Mutational analysis of a minibinder against a bacterial CheW-like protein

The target was a bacterial CheW-like domain-containing protein.

Target sequence: MEFVLFIVGSIHFGIKLEDVIEIFDAPQMIGHRFLFRDNDLDVVYLSALFGIEDDFGQPQGDSISGRIATTEKKNIIVSRINGVEKAVVVDNVSEIKRIEPSQIKKLPELIQSLVRAKCFWGAVKEGDRLRLLVDMNGLE

Starting minibinder: NEEEEERRRIKRRMIFMLLRELFEVIKAFKSSSSSSSFFIILIILMFYVEDYLEELGDEEDEDAVKAYEEVKKELRKAL

Modelled complex:
Amino acid sequence: MEFVLFIVGSIHFGIKLEDVIEIFDAPQMIGHRFLFRDNDLDVVYLSALFGIEDDFGQPQGDSISGRIATTEKKNIIVSRINGVEKAVVVDNVSEIKRIEPSQIKKLPELIQSLVRAKCFWGAVKEGDRLRLLVDMNGLE
Amino acid sequence: NEEEEERRRIKRRMIFMLLRELFEVIKAFKSSSSSSSFFIILIILMFYVEDYLEELGDEEDEDAVKAYEEVKKELRKAL
Repeated sequence: MEFVLFIVGSIHFGIKLEDVIEIFDAPQMIGHRFLFRDNDLDVVYLSALFGIEDDFGQPQGDSISGRIATTEKKNIIVSRINGVEKAVVVDNVSEIKRIEPSQIKKLPELIQSLVRAKCFWGAVKEGDRLRLLVDMNGLE
Repeated sequence: NEEEEERRRIKRRMIFMLLRELFEVIKAFKSSSSSSSFFIILIILMFYVEDYLEELGDEEDEDAVKAYEEVKKELRKAL
């Protein structure tokens, strides 16, 4: 099974390649919309959704929410989420990798019962590091 | 040998540090019930503890198992 591997903050994630439509380098200015093949897609900042802070300089625009003007380049993963195409902003797309089902650990039982955990369905051990597997349809 | 036993002691200290960190995350989760960041940290820490316990196999660390069960009880109360 092939996965797109990516990073948000210091946390490593993966999503199934079949859930990804396209991957872009993010433009210098990203608003709440992203033009993709004649359609304006809603922009989802995974860092905001997951409550993960960047190293530095999040833009200080509380009153100007949703625009990011940083020196760090980000990536956009265009994905279909519950039938709707959205532009998901992540810090960096690392690679596409084949992961065997036997390498995937299930979430701890107690975590599986949590409503907030619906988007996370497993993890893969990569040396001393864990990578969380995300189901984009669970982001709602 | 001495080197392997020292590695085992270091690993055990690390797991109890993780268990203590997990308690602190649960307490923060209770007081900030809407924060997604604590949820992700909680998942990661639980995976690390579970990985340690699984790695032990037949060489169970009864104190670590018991401590983890107490952590899970506190988490259930927070839910």

All structures and binding outcomes described here were computed, and none was measured.

The first mutant, F47D+K72V, was computed to be strongly unfavorable relative to the starting design, which served as the initial template. F47, on binder helix 2, had covered target residues K105 to P108, A123 and L130, while K72 on helix 3 rested against target L110. The mutant could not be placed reliably on the target. Burying a carboxylate on this largely nonpolar patch was a plausible cause, although K72V may have contributed.

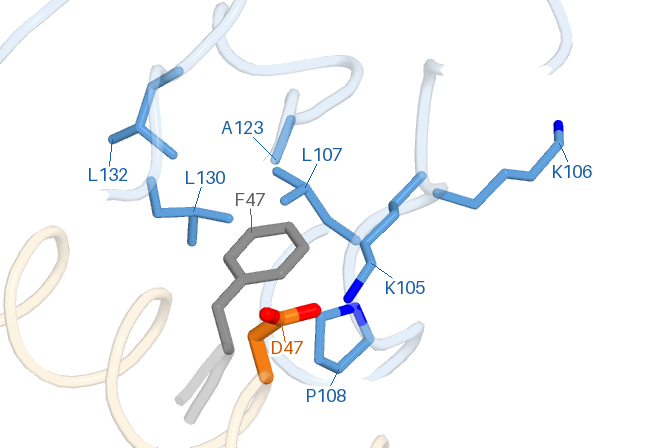
F47D near target K105, P108 and L130, with the old side chain in gray, the new one in orange and target residues in blue. In every panel, a dashed line is a polar contact in that particular model; the description keeps to bonds found in a majority of the models.

With F29Y+M46L, computed binding went down. F29 on helix 1 had only grazed target R116, whereas M46 on helix 2 lay against target P108 and I111. Branched leucine may have fitted there less well than flexible methionine, but no dependable complex was obtained to show this.

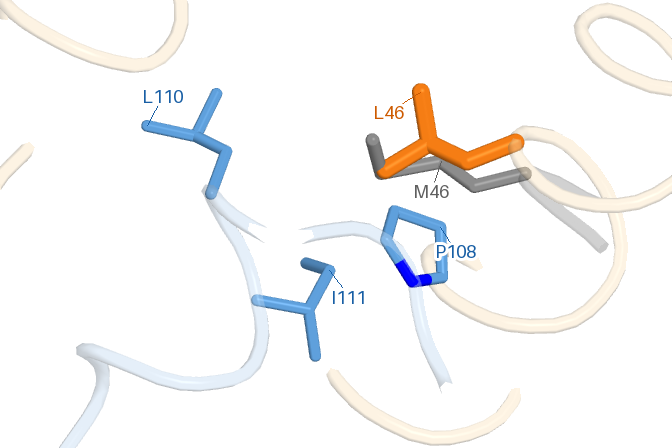
M46L beside target P108, L110 and I111.

S36R left the prediction essentially unchanged and was not kept. The arginine, on helix 2, preserved the serine's contact with target F50 and added hydrogen bonds to the target backbone at L49 and L139, while binder I44 lost touch with target I11. The new bonds evidently brought no net benefit.

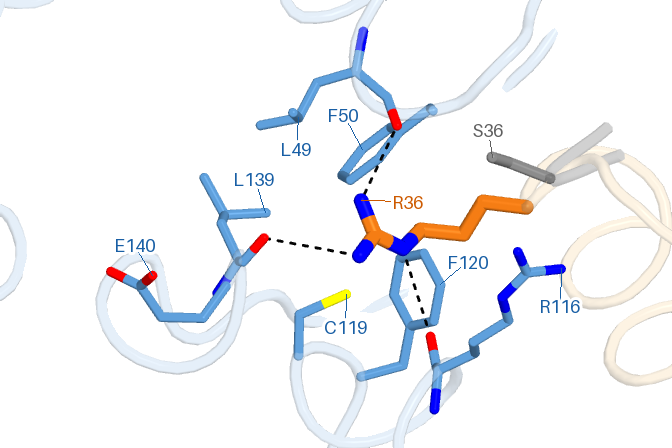
S36R with target L49, F50 and L139.

F39M+Y48E also came out level with the template. Both positions are on helix 2. F39 had touched target L114, R116, A117 and F120, of which methionine retained only L114. Glutamate still met target L130 but lacked the tyrosine's hydrogen bond to the backbone of target D128. Neither aromatic ring appeared essential.

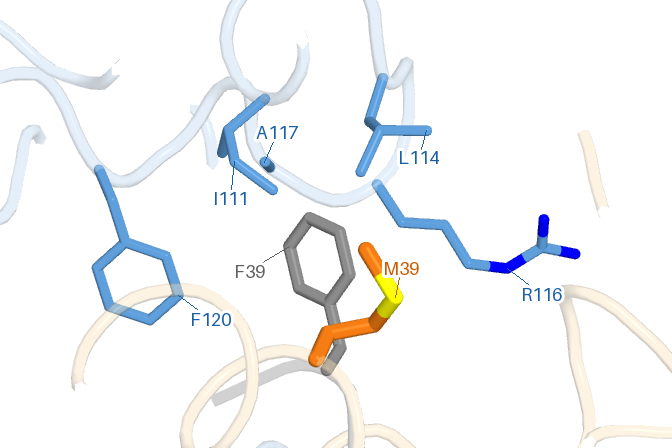
F39M among target L114, R116, A117 and F120.

F39Y+I44S came out behind in the prediction, with no trustworthy binding geometry. It added a hydroxyl to the ring beside target L114 and F120, and put a small polar residue where I44 of helix 2 had met target I11 and L132. Either change could have disrupted nonpolar packing.

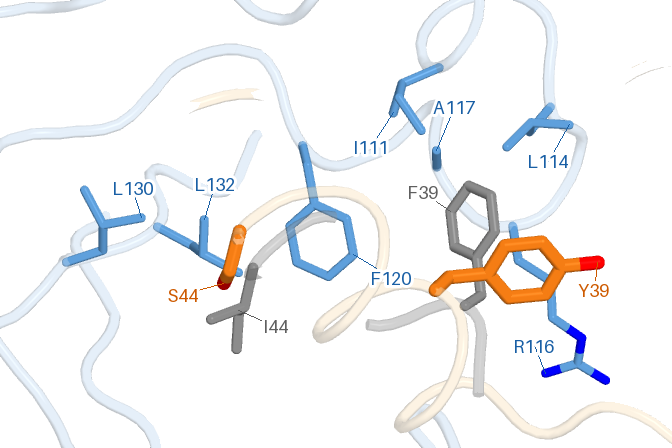
F39Y+I44S near target L114, F120, L130 and L132.

Computed binding went up with S36R+F39L, which became the template. R36 again bonded to the target backbone at L49 and L139. L39 kept target R116 and A117 and exchanged L114 and F120 for I111, while binder E50 drew away from target P108. Since S36R alone had been neutral, the gain probably came from the more compact leucine, by itself or in concert with the arginine.

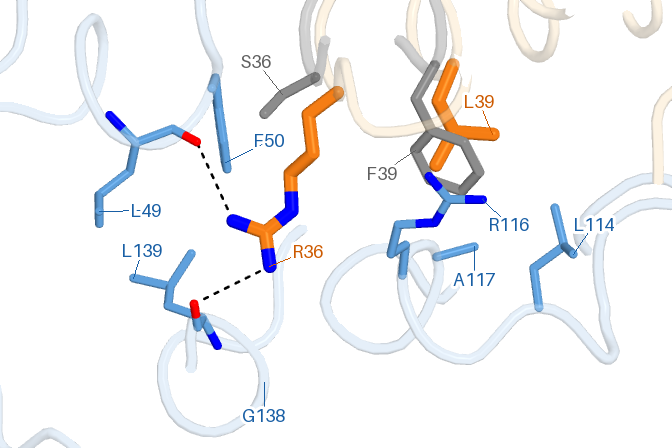
S36R+F39L with target L49, F50, R116, A117 and L139.

L75F made little difference to predicted binding and was set aside. On helix 3, the ring extended the leucine's contact with target L110 to I111 and L114, and binder E50 regained target P108. However, binder L42 and Y48 lost their contacts with target I111 and L130, respectively, which may have offset the gains.

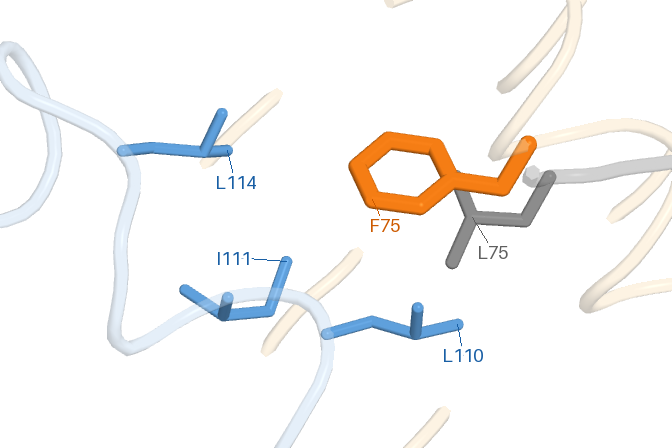
L75F against target L110, I111 and L114.

F47V+Y48M was computed to be favorable and was carried forward. Valine retained only target P108 and L130 from the phenylalanine's broad footprint, and methionine stayed on L130 without the hydrogen bond to target D128. Binder E50 returned to target P108, while the binder's R36 lost its bond to target L139 and its L42 left target I111. These contacts did not explain the gain, though smaller nonpolar side chains may have let helix 2 settle more comfortably.

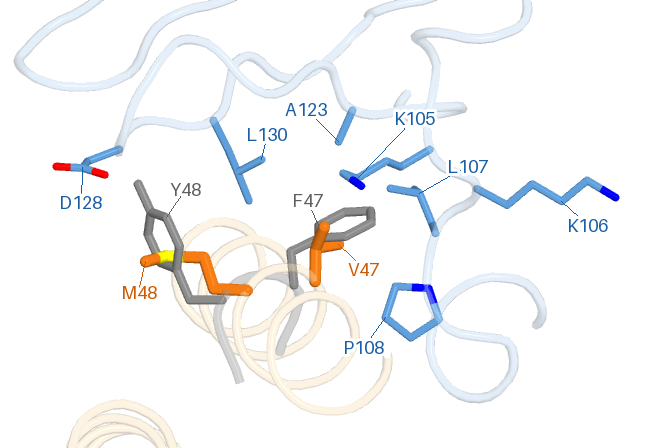
F47V+Y48M near target P108, D128 and L130.

With R36D+M46V, computed binding fell sharply. R36, which in this template bonded to the backbone of target R116, gave way to an aspartate that formed a salt bridge with that residue and still touched target F50. Valine kept target P108 and I111 but fell short of L110, which methionine had reached. Binder L79 also lost target L110, while binder I40 gained target I52. Poorer coverage of L110 was a possible cause, but the mutations were not separated.

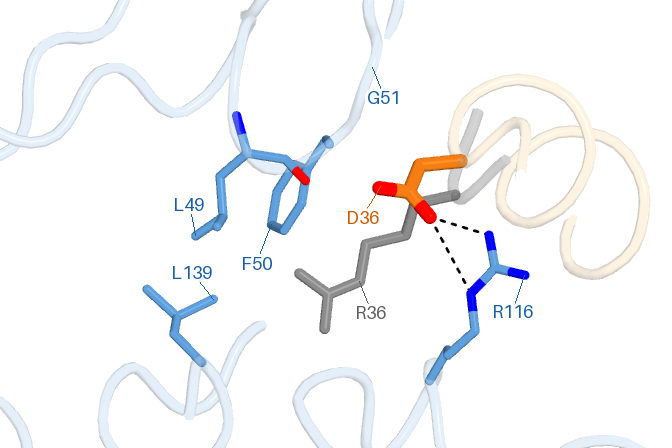
R36D with target F50 and R116.

S37H+L75V came out ahead in the prediction and became the template. At position 37 on helix 2, histidine preserved the main-chain hydrogen bond with target F50 and the contact with G51, gave up a hydrogen bond to the G51 backbone, and reached I52. V75 touched target L110 as leucine had, although binder L79 no longer did. The added contact with I52 may have helped, but the valine could share the credit.

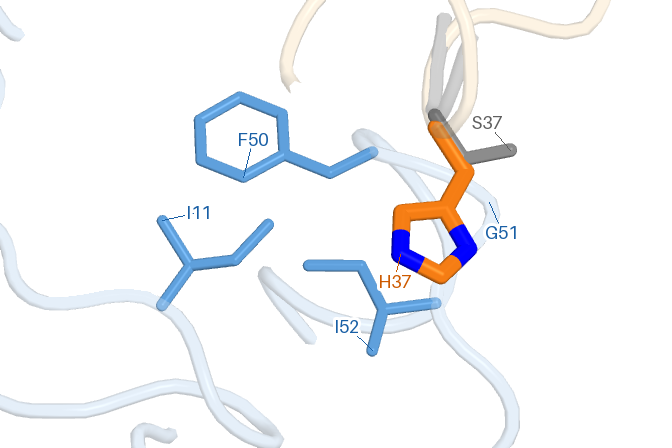
S37H beside target F50, G51 and I52.

K66A was neutral in the prediction and was not adopted. Neither lysine nor alanine at this helix 3 position made lasting contact with the target.

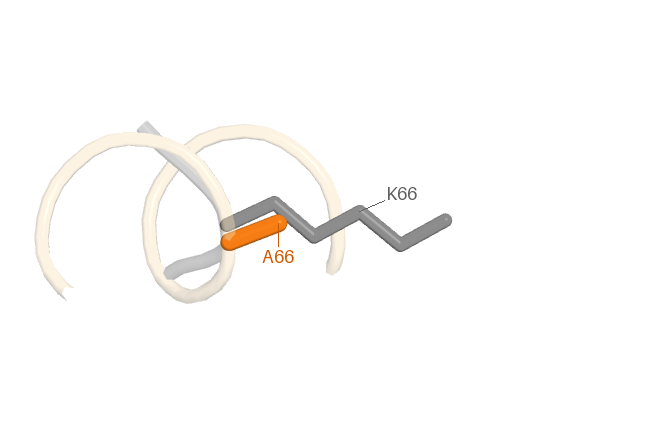
K66A, with no target residue close enough to be drawn.

R36W+L39Y was computed to be unfavorable. Tryptophan replaced the hydrogen bond to the backbone of target R116 with nonpolar contacts spanning target F50, R116, C119 and F120. Tyrosine added target L114 to the leucine's contact with R116, and binder I40 and I43 gained target L132 and F120, respectively. The wider contact did not account for the decline; the bulky rings may have crowded this end of helix 2 or buried polar groups without partners.

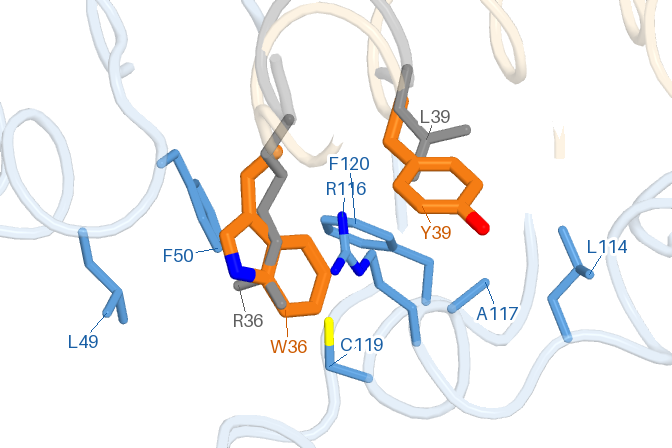
R36W+L39Y among target F50, L114, R116, C119 and F120.

S34D+R36E left computed binding about where it was, and the template stood. Loop residue 34 kept its backbone hydrogen bond to target R116. E36 stayed against target F50 and traded the arginine's backbone bond for a salt bridge with R116. An acid was therefore tolerated at 36, which pointed toward M46V in the earlier R36D+M46V decline, although the shorter aspartate might behave differently.

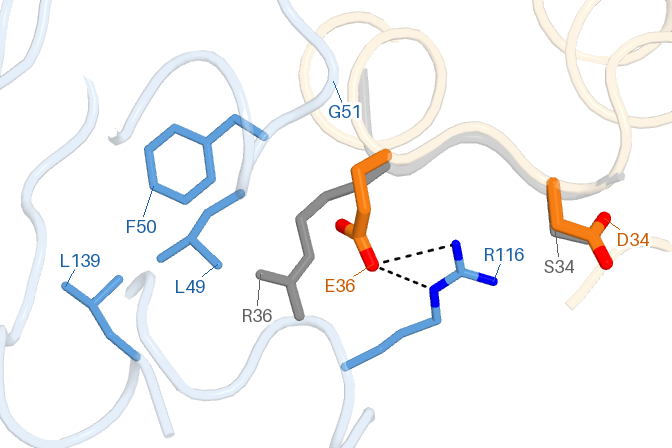
S34D+R36E near target F50 and R116.

S33G raised computed binding and was incorporated into the template. Neither residue at this loop position touched the target consistently, so the contacts offered no explanation. Glycine permits backbone angles that serine disfavors and may have eased the turn into helix 2.

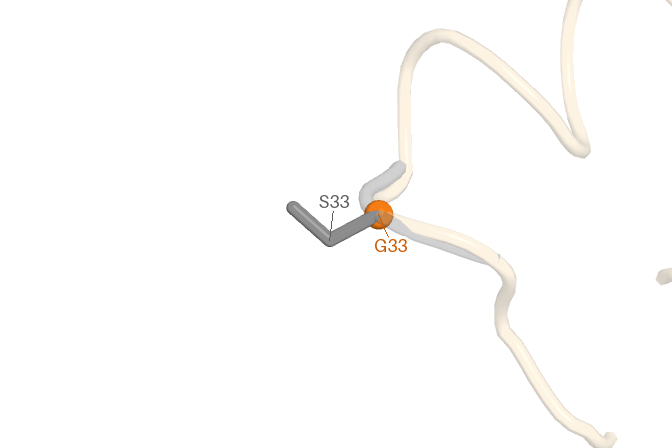
S33G, with no target residue close enough to be drawn.

K72T had no appreciable effect on the prediction and was not retained. The lysine had lain against target L110, which the shorter threonine only brushed, suggesting that this contact mattered little.

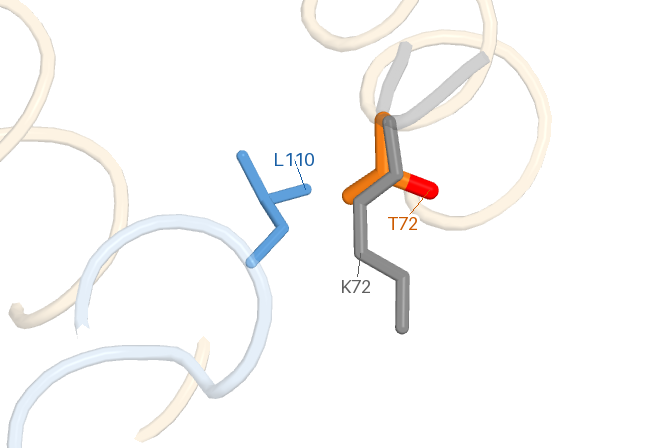
K72T beside target L110.

E60Y+D63E likewise came out even with the template, which remained in place. Position 60 in a loop and position 63 on helix 3 had no persistent target contacts before or after mutation.

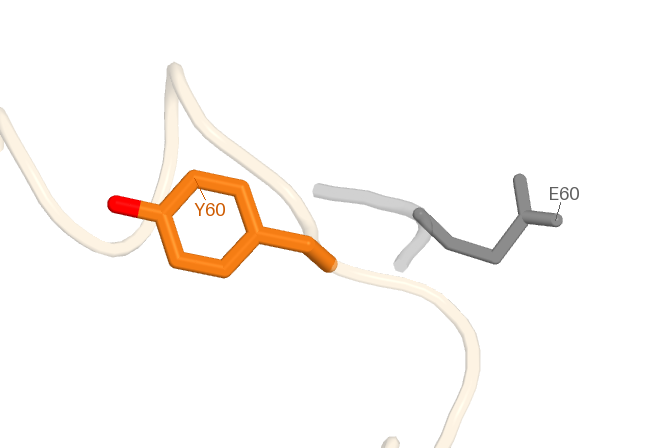
E60Y, with no target residue close enough to be drawn.

M46S+R76K came out far behind in the prediction. Of the methionine's contacts with target P108, L110 and I111, serine kept only I111, and lysine at 76 on helix 3 gave up the arginine's contact with L110. Binder S34 also lost its bond to target R116, while binder I43 gained target L107. Both mutations uncovered L110, which, as with R36D+M46V, may have underlain the loss.

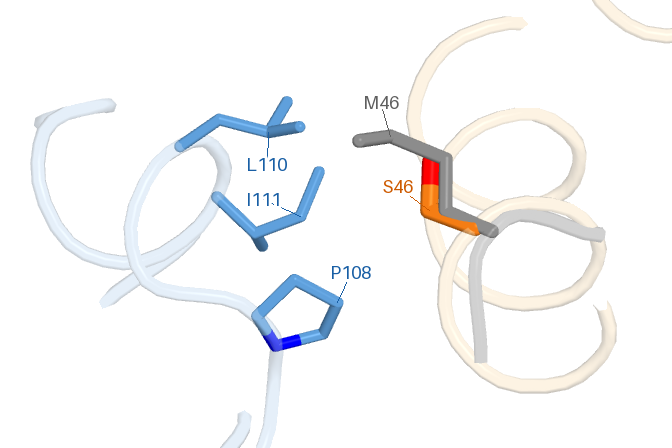
M46S with target P108, L110 and I111.

The best design overall was thus the template established by S33G, carrying S33G+S36R+S37H+F39L+F47V+Y48M+L75V. Its predicted binding was far better than that of the starting design, and its interface was modelled with confidence.

Final minibinder: NEEEEERRRIKRRMIFMLLRELFEVIKAFKSSGSSRHFLIILIILMVMVEDYLEELGDEEDEDAVKAYEEVKKEVRKAL

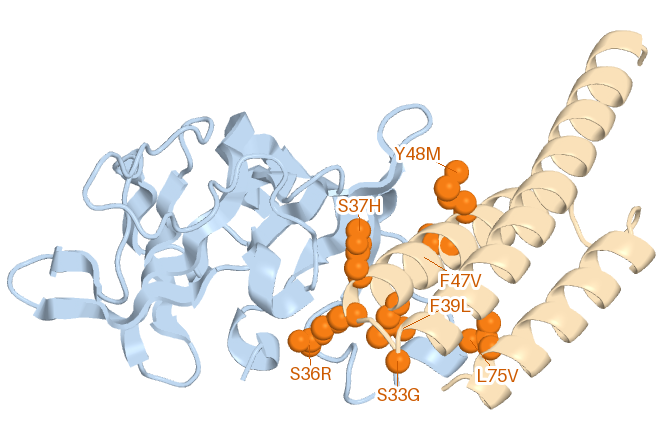
The final complex, with the target in pale blue, the binder in pale orange and side chains that differ from the start as orange spheres.

Taken together, the predictions favored a binder that presented a mainly aliphatic face of helix 2 to this target. Binder I40 covered target I11, F50 and F120, I43 met I111, and I44 met L130 and L132. Methionine appeared best suited to position 46, spanning target P108, L110 and I111: every mutant that replaced it fell behind, although each carried a second mutation. Leucine at 39, against target L114 and R116, and valine and methionine at 47 and 48, around target L130, were preferred to the original aromatics in the combinations tested. Binder K72, V75, R76 and L79 completed the cover of target L110 and L114.

Polar contacts bordered this core. The binder's S34 and H37 formed backbone hydrogen bonds with target R116 and F50, respectively, and its acidic D51 and E55 paired with target K125, D51 also reaching K105. Position 36 accepted serine, arginine or glutamate, and glycine was favored at 33. On the evidence of paired mutations, the predictions argued against a charge at 47, a small polar residue at 44, a shortened side chain at 46, tyrosine at 39 and tryptophan at 36. Added bulk or extra hydrogen bonds did not by themselves improve computed binding.